The starting design is a 68-residue helical minibinder directed at a coagulation factor 5/8 type-like protein from Paenibacillaceae. Every structure and binding outcome described here is a computational prediction, not a measurement.

Target sequence: MRRSSCGEWLTHEFFLVINEFEFKDRYEWYSTDRHIWENKAVLSDDIILYMMDFLNWVPSFNPETKESGNGLNYYGITVIHNVGADKLISVLDKWLNLFDEAPDTFSLRGDTIWKEEDNGEGYWEQTINRMNRERMQSELNQLIGLAVKATNNNQLIIHFGI

Starting design: MSPAQEILVSKAYKEVFQKARSRGLTPEDAKDKEIILPIIREVAKEMGLSKEEYDRLVAIIFARQGIN

Here is the predicted structure of the unmutated complex.
Amino acid sequence: MRRSSCGEWLTHEFFLVINEFEFKDRYEWYSTDRHIWENKAVLSDDIILYMMDFLNWVPSFNPETKESGNGLNYYGITVIHNVGADKLISVLDKWLNLFDEAPDTFSLRGDTIWKEEDNGEGYWEQTINRMNRERMQSELNQLIGLAVKATNNNQLIIHFGI
Amino acid sequence: MSPAQEILVSKAYKEVFQKARSRGLTPEDAKDKEIILPIIREVAKEMGLSKEEYDRLVAIIFARQGIN
């Protein structure tokens, strides 16, 4: 059985948006607004899940509930204002530097999934994601670059989860 | 759609690609309607998606995967 990297299947999308941005539902977004965005960063779910606890230190806004919070809405939409963008840059820069110490390829613990056997019984399995250091650092750099643009231009980042 | 429905569709999205991956399919296979639609239907049935939720799931998958 052949396995592809997770980054080609499940991704998180980040877009630079103007300050006057108003949230619309996901369907409308993908139908009309998505292809007009000038800047985006696409990060694999493997990377986001691995860093999720640290991304929870980043101030954010949930446009669906209209509430301020922290971190990314994994199954939803997240807005990151300039204060959050500054924190995001700081956190990701530390991770970028840490990965300089990694070998060219390495393994990270991934999501825990439910495995069900034919007899109806099951178990939880810890997934293992094989990572390419250069690709991972490139994805982090794309998001850092987007966040720098957001703070420099007084713009926002919108994140689309899975 | 309600926020709860949007979350359900997102979970189904993830399940479609986890199922495809576990069956040894490639990312290129996922861009083939003939291959991916049966998996989408299977997941929609397993998770009890309404027609509205199913249509939204298909639309999002096609948009993100560049189908049509």

Binder helix 1 runs across the target's loops, with Ile7, Ser10 and Lys11 against target Tyr75, and Tyr13, Lys14 and Phe17 around target Leu10. The end of this helix and part of helix 2 surround target Trp9. Helix 4 lies along the target helix bearing Tyr27 and Tyr30. Each mutant is built on, and compared with, the working design, meaning the best design so far. All replacements are in the binder.

## Mutant 1: Arg64→Leu

The complex with the Arg64→Leu mutant is predicted to be far weaker than that with the working design. In helix 4, Arg64 hydrogen-bonds to target Tyr30 and the backbone of target Thr11 and Gly161, and forms a salt bridge with target Glu13. Leucine offers no such polar chemistry, which probably explains why the mutant cannot be placed reliably on the target.

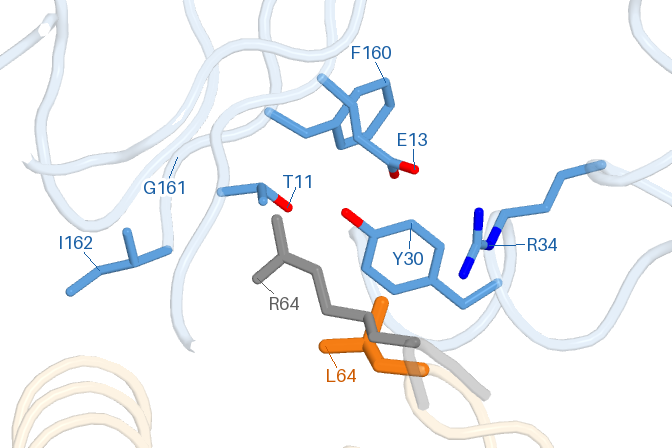
Arg64→Leu near target Thr11, Glu13, Tyr30 and Gly161, with the old side chain gray, the new one orange and target residues blue. In every panel, a dashed line is a polar contact in that particular model; a bond that most other predictions lack is treated as absent in the text.

## Mutant 2: Ser22→Asn and Arg64→Asp

With Ser22→Asn and Arg64→Asp, predicted binding suffers greatly. Again no dependable binding mode emerges. Ser22, in helix 1, has no consistent contact to lose, so suspicion falls on aspartate, which is short and would bring negative charge toward target Glu13. The two replacements are not tested separately.

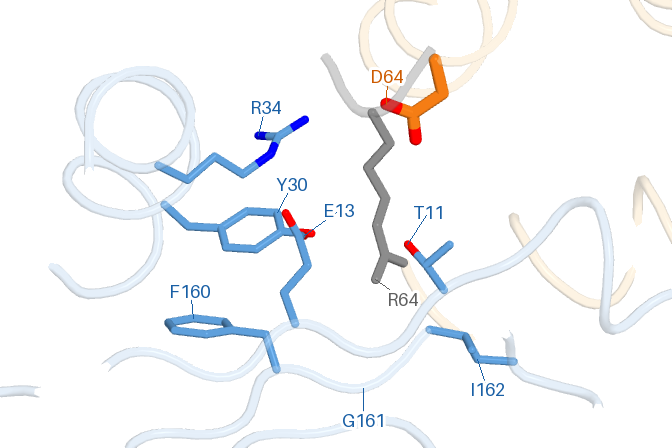
Arg64→Asp near target Thr11, Glu13, Tyr30 and Gly161.

## Mutant 3: Glu6→Trp and Phe17→Met

Swapping in Glu6→Trp and Phe17→Met gives a stronger predicted binder, which becomes the working design. In helix 1, Glu6 sits near the similarly charged target Asp25, whereas tryptophan lies against target Arg26 and Tyr27. Met17 preserves the phenylalanine's contacts with target Trp9 and Leu10, while binder Ala59 and Ala63 lose theirs with target Tyr27 and Tyr30. Trading repulsion for aromatic packing is a plausible explanation, although the pair shares the credit.

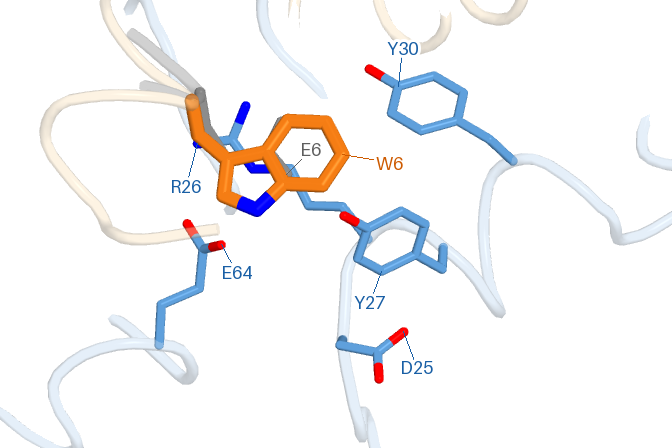
Glu6→Trp near target Asp25, Arg26 and Tyr27.

## Mutant 4: Gln65→Phe

The Gln65→Phe mutant is predicted to bind less tightly than the working design. The helix 4 glutamine only grazes target Trp9, and phenylalanine makes fuller contact. However, binder Ser10 and Arg64 lose hydrogen bonds to the backbone of target Ile162 and Thr11, respectively. The ring may gain its contact at the expense of better ones nearby.

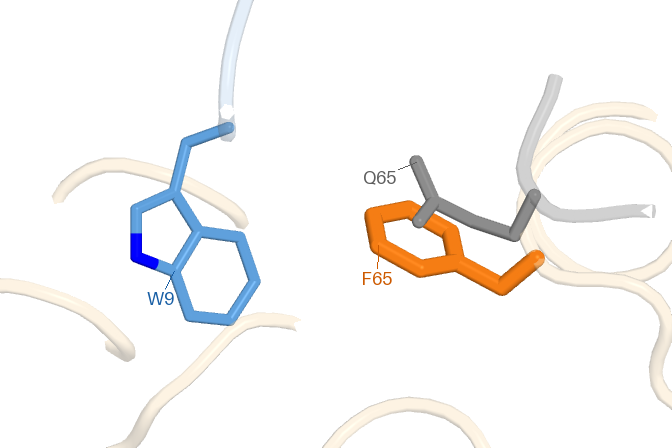
Gln65→Phe beside target Trp9.

## Mutant 5: Ser10→Ala and Tyr13→Glu

For Ser10→Ala with Tyr13→Glu, modelled binding falls sharply. Alanine still meets target Tyr75 but cannot make the serine's hydrogen bonds to target Arg26 and the Ile162 backbone. Glutamate keeps the tyrosine's contact with target Leu10, loses that with Ile162, and puts a charge on a hydrophobic patch. Either helix 1 change could be responsible.

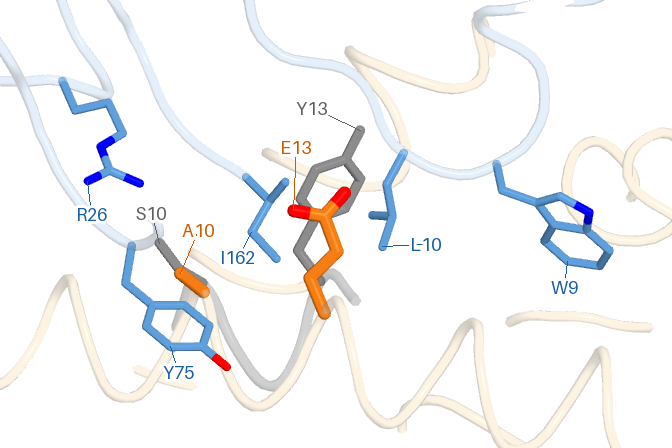
Ser10→Ala and Tyr13→Glu near target Leu10, Arg26, Tyr75 and Ile162.

## Mutant 6: Glu28→Gln

Introducing Glu28→Gln leaves predicted binding about the same, and the working design stands. Neither side chain makes a persistent target contact from this helix 2 position, so the charge appears dispensable here.

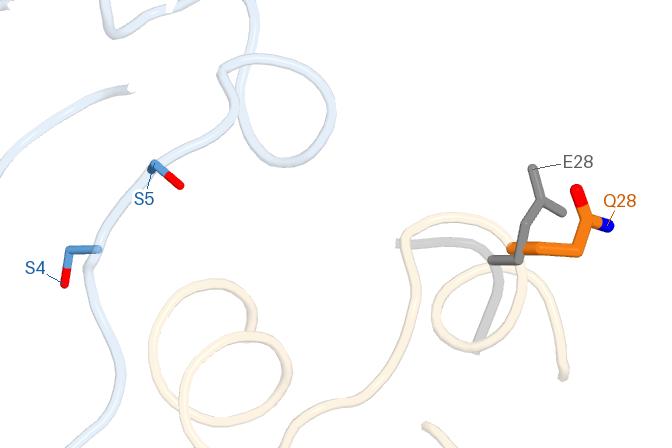
Glu28→Gln near target Ser4 and Ser5.

## Mutant 7: Ala63→Leu and Arg64→Gln

The mutant carrying Ala63→Leu and Arg64→Gln is predicted to bind about as tightly as the working design, and is not adopted. Ala63 only brushes target Arg34, while leucine reaches target Tyr30. Glutamine gives up the arginine's backbone hydrogen bonds and only skims target Glu13 and Tyr30, but also removes a positive charge near target Arg34. Gains and losses may cancel.

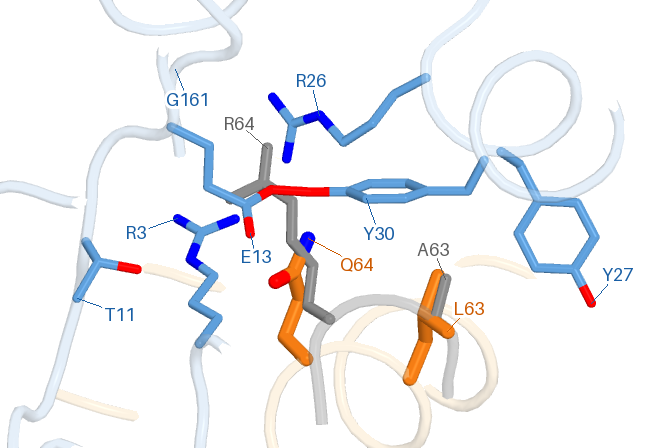
Ala63→Leu and Arg64→Gln near target Thr11, Glu13, Tyr30 and Gly161.

## Mutant 8: Arg21→Gln

With Arg21→Gln, computed binding is essentially unaffected, and arginine stays. Both side chains rest against target Trp9 from the end of helix 1, suggesting that this contact depends on their methylene groups more than on charge.

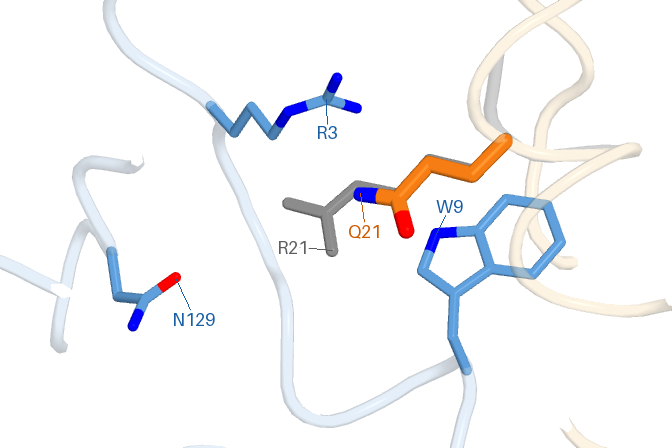
Arg21→Gln near target Arg3, Trp9 and Asn129.

## Mutant 9: Ala63→Leu

Introducing Ala63→Leu alone yields a stronger predicted binder and a new working design. Where alanine has only a marginal contact with target Arg34, leucine sets a branched hydrophobic side chain against the ring of target Tyr30. This result implies that Arg64→Gln offsets the benefit of leucine in mutant 7.

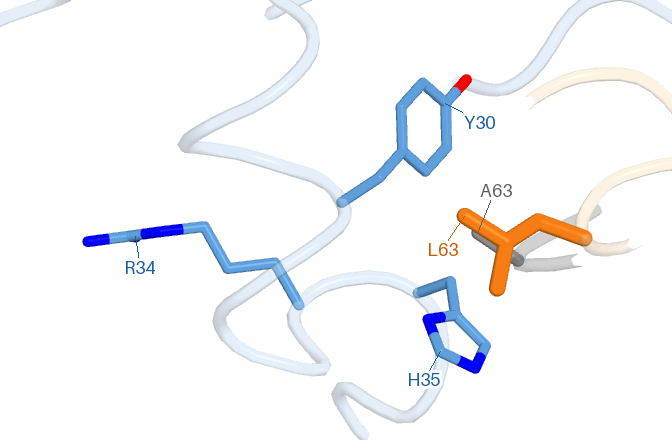
Ala63→Leu near target Tyr30, Arg34 and His35.

## Mutant 10: Ala30→Lys

The Ala30→Lys mutant is predicted to bind far less tightly than the working design. The alanine's methyl group, in helix 2, sits directly against target Trp9. With lysine the complex has no reliable arrangement, so the cause can only be inferred: a long, charged side chain probably does not fit this close approach.

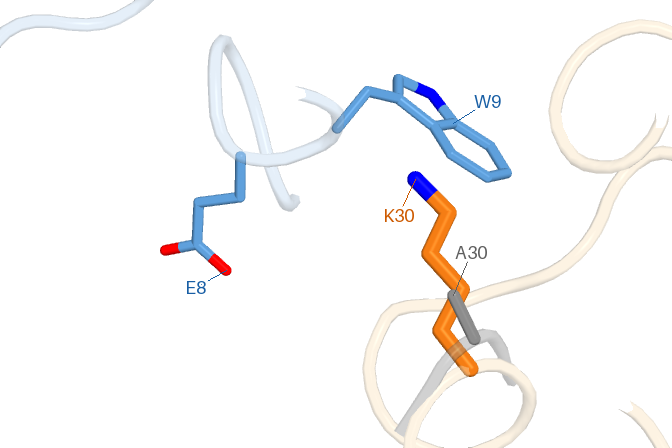
Ala30→Lys, laid onto the earlier design's pose, near target Glu8 and Trp9.

## Mutant 11: Pro3→Glu and Arg56→Phe

With Pro3→Glu and Arg56→Phe, predicted binding improves, and both replacements enter the working design. At the start of helix 1, a glancing proline contact with target Glu64 becomes an apparently unfavorable pairing of negative charges. In helix 4, phenylalanine takes over the arginine's contact with target Tyr27. Binder Gln18 also gains contact with target Ile113, and binder Glu46 approaches the like-charged target Glu116. Aromatic packing on Tyr27 may help, but the contacts do not settle the cause.

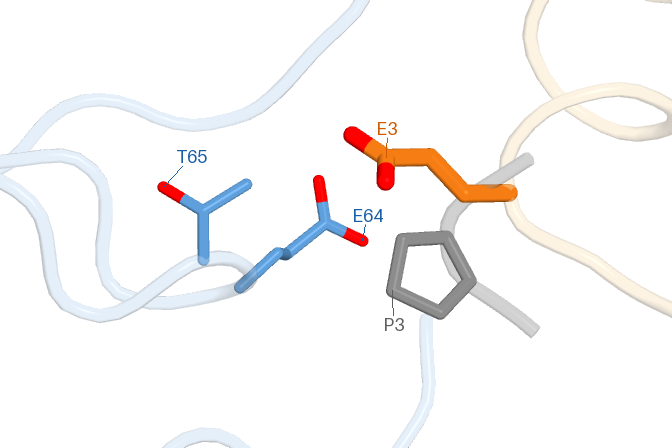
Pro3→Glu near target Glu64 and Thr65.

## Mutant 12: Tyr13→Ile and Ala59→Met

Swapping in Tyr13→Ile and Ala59→Met produces much the same predicted binding, and neither is retained. Isoleucine has only slight contact with target Leu10 and Ile162, which tyrosine covers well. Methionine reaches target Tyr30 from a helix 4 position that has no stable contact as alanine. Binder Ser10 gains hydrogen bonds, while binder Arg21 trades its salt bridge with target Asp46 for a backbone hydrogen bond. These shifts may balance.

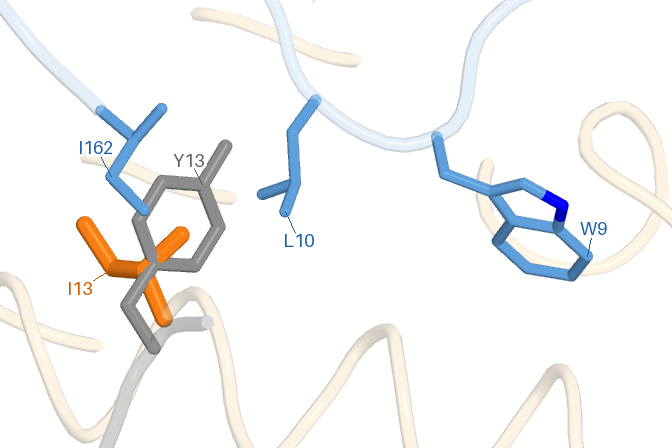
Tyr13→Ile near target Trp9, Leu10 and Ile162.

## Mutant 13: Lys14→His and Lys31→Glu

The complex formed with Lys14→His and Lys31→Glu is predicted to be weaker. Lys14 hydrogen-bonds to target Tyr74 and forms a salt bridge with target Asp111. Histidine keeps the surrounding packing, but moves its hydrogen bond to target Tyr75 and loses the bridge. In helix 2, glutamate exchanges repulsion from target Arg3 for a salt bridge with target Arg2. That change looks favorable, making the loss of Lys14 the likelier cause, although binder Gln18 and Arg21 also lose contacts.

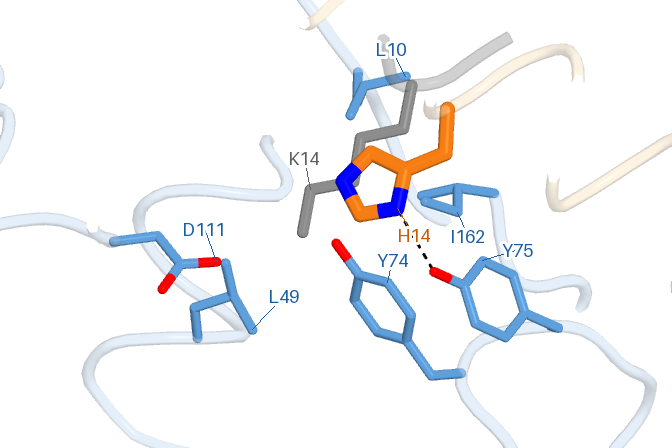
Lys14→His near target Leu10, Tyr74, Tyr75 and Asp111.

## Mutant 14: Ile7→Val

For Ile7→Val, modelled binding is nearly unchanged, and isoleucine is kept. Both branched side chains lie against target Tyr75, so the extra carbon of isoleucine seems to contribute little.

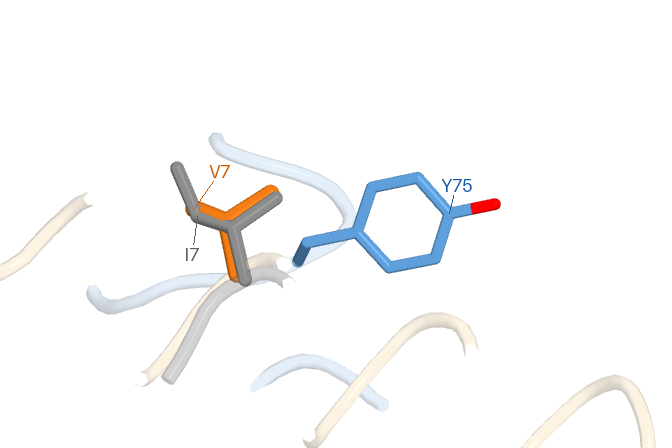
Ile7→Val beside target Tyr75.

## Mutant 15: Ser10→Arg and Tyr13→Phe

Introducing Ser10→Arg and Tyr13→Phe gives a weaker predicted binder. Arginine preserves the serine's contacts with target Tyr75 and the Ile162 backbone, and adds packing and a hydrogen bond with target Tyr30. Phenylalanine covers target Leu10 and Ile162 as tyrosine does. Only the contact between binder Gln18 and target Ile113 disappears, so the contacts explain the decline poorly.

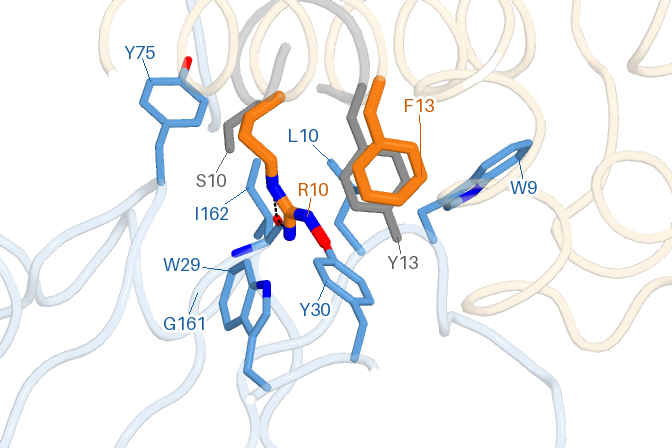
Ser10→Arg and Tyr13→Phe near target Leu10, Tyr30, Tyr75 and Ile162.

## Mutant 16: Trp6→Gln and Pro27→Glu

The mutant with Trp6→Gln and Pro27→Glu is expected to bind less tightly than the working design. Glutamine reduces the tryptophan's packing on target Arg26 and Tyr27 to fleeting contacts with target Asp25, Arg26 and Glu64. In helix 2, glutamate keeps the proline's contact with target Trp9 but not with Glu8. The binder shifts, gaining some contacts while Lys14 parts from target Tyr74 and Asp111. Either replacement may loosen its seating.

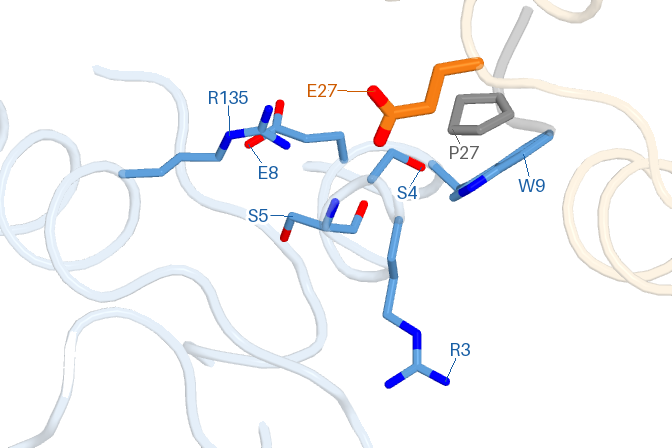
Pro27→Glu near target Arg3, Glu8 and Trp9.

## Mutant 17: Ala59→Pro

With Ala59→Pro, predicted binding hardly changes, and alanine remains. Neither residue engages the target consistently, and binder Ser10 gains a hydrogen bond to target Arg26. Proline usually disrupts helices, but no net cost is evident at this helix 4 position.

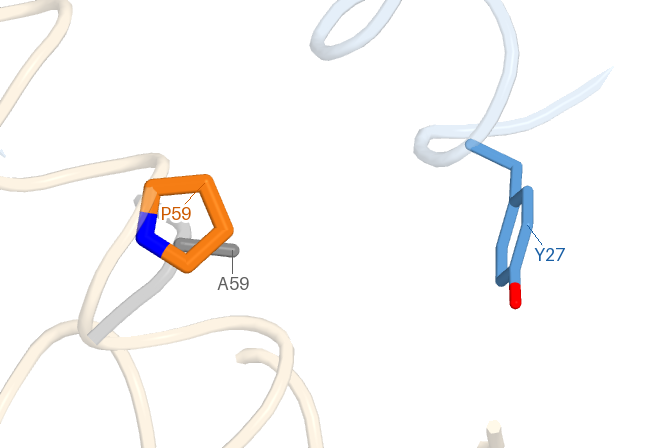
Ala59→Pro near target Tyr27.

## Mutant 18: Ser22→Pro

Swapping in Ser22→Pro results in a weaker predicted binder. Serine lightly touches target Ile113 and Lys115, and proline instead grazes target Arg2. Among other small shifts, the neighboring binder Arg21 loses its salt bridge with target Asp46. Lacking a backbone NH, proline may distort the end of helix 1.

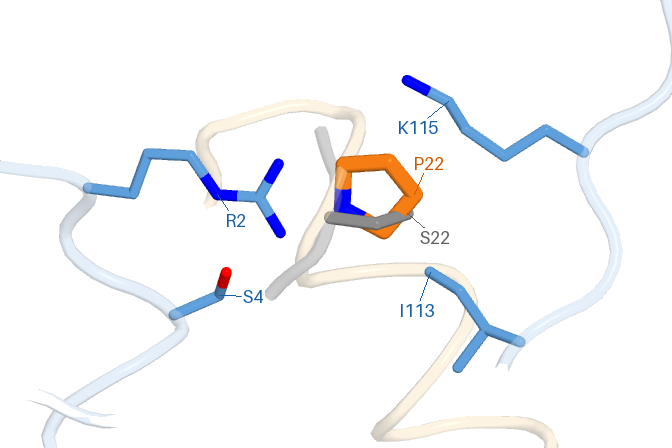
Ser22→Pro near target Arg2, Ile113 and Lys115.

## The final design

The best design overall is mutant 11, which carries Pro3→Glu, Glu6→Trp, Phe17→Met, Arg56→Phe and Ala63→Leu. It is predicted to bind far better than the starting design, and its interface is modelled with confidence.

Final design: MSEAQWILVSKAYKEVMQKARSRGLTPEDAKDKEIILPIIREVAKEMGLSKEEYDFLVAIIFLRQGIN

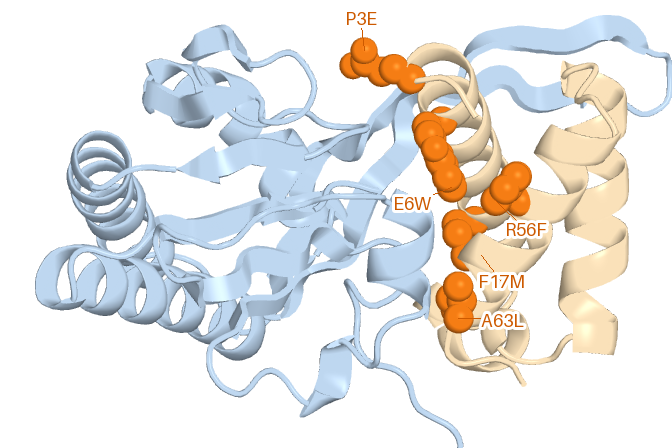
The whole final complex, with the target pale blue, the binder pale orange and side chains that differ from the start as orange spheres.

The predictions favor large hydrophobic side chains along the target helix bearing Tyr27 and Tyr30. Binder Leu63 is the one independently supported gain, while Trp6 and Phe56 each arrive with another replacement. Next to this patch, arginine is preferred at binder position 64, where it hydrogen-bonds to the target backbone. Glutamine there appears costly, and the mutants carrying leucine or aspartate fare much worse.

Along binder helix 1, the models favor a branched hydrophobic residue at position 7 against target Tyr75, a small hydrogen-bonding serine at 10, an uncharged, bulky residue at 13 over target Leu10 and Ile162, and lysine at 14 to reach target Tyr74 and Asp111. The evidence for positions 10, 13 and 14 comes from paired replacements. Target Trp9 is enclosed by binder Met17, Ala20, Arg21, Pro27 and Ala30, of which position 21 also accepts glutamine and position 30 seems to need a small side chain.

The predictions argue against lysine at binder position 30, phenylalanine at 65 and proline at 22, and, less certainly, against an acid at 13. They also suggest that an added contact is no guarantee of improvement, especially when it displaces existing hydrogen bonds or salt bridges.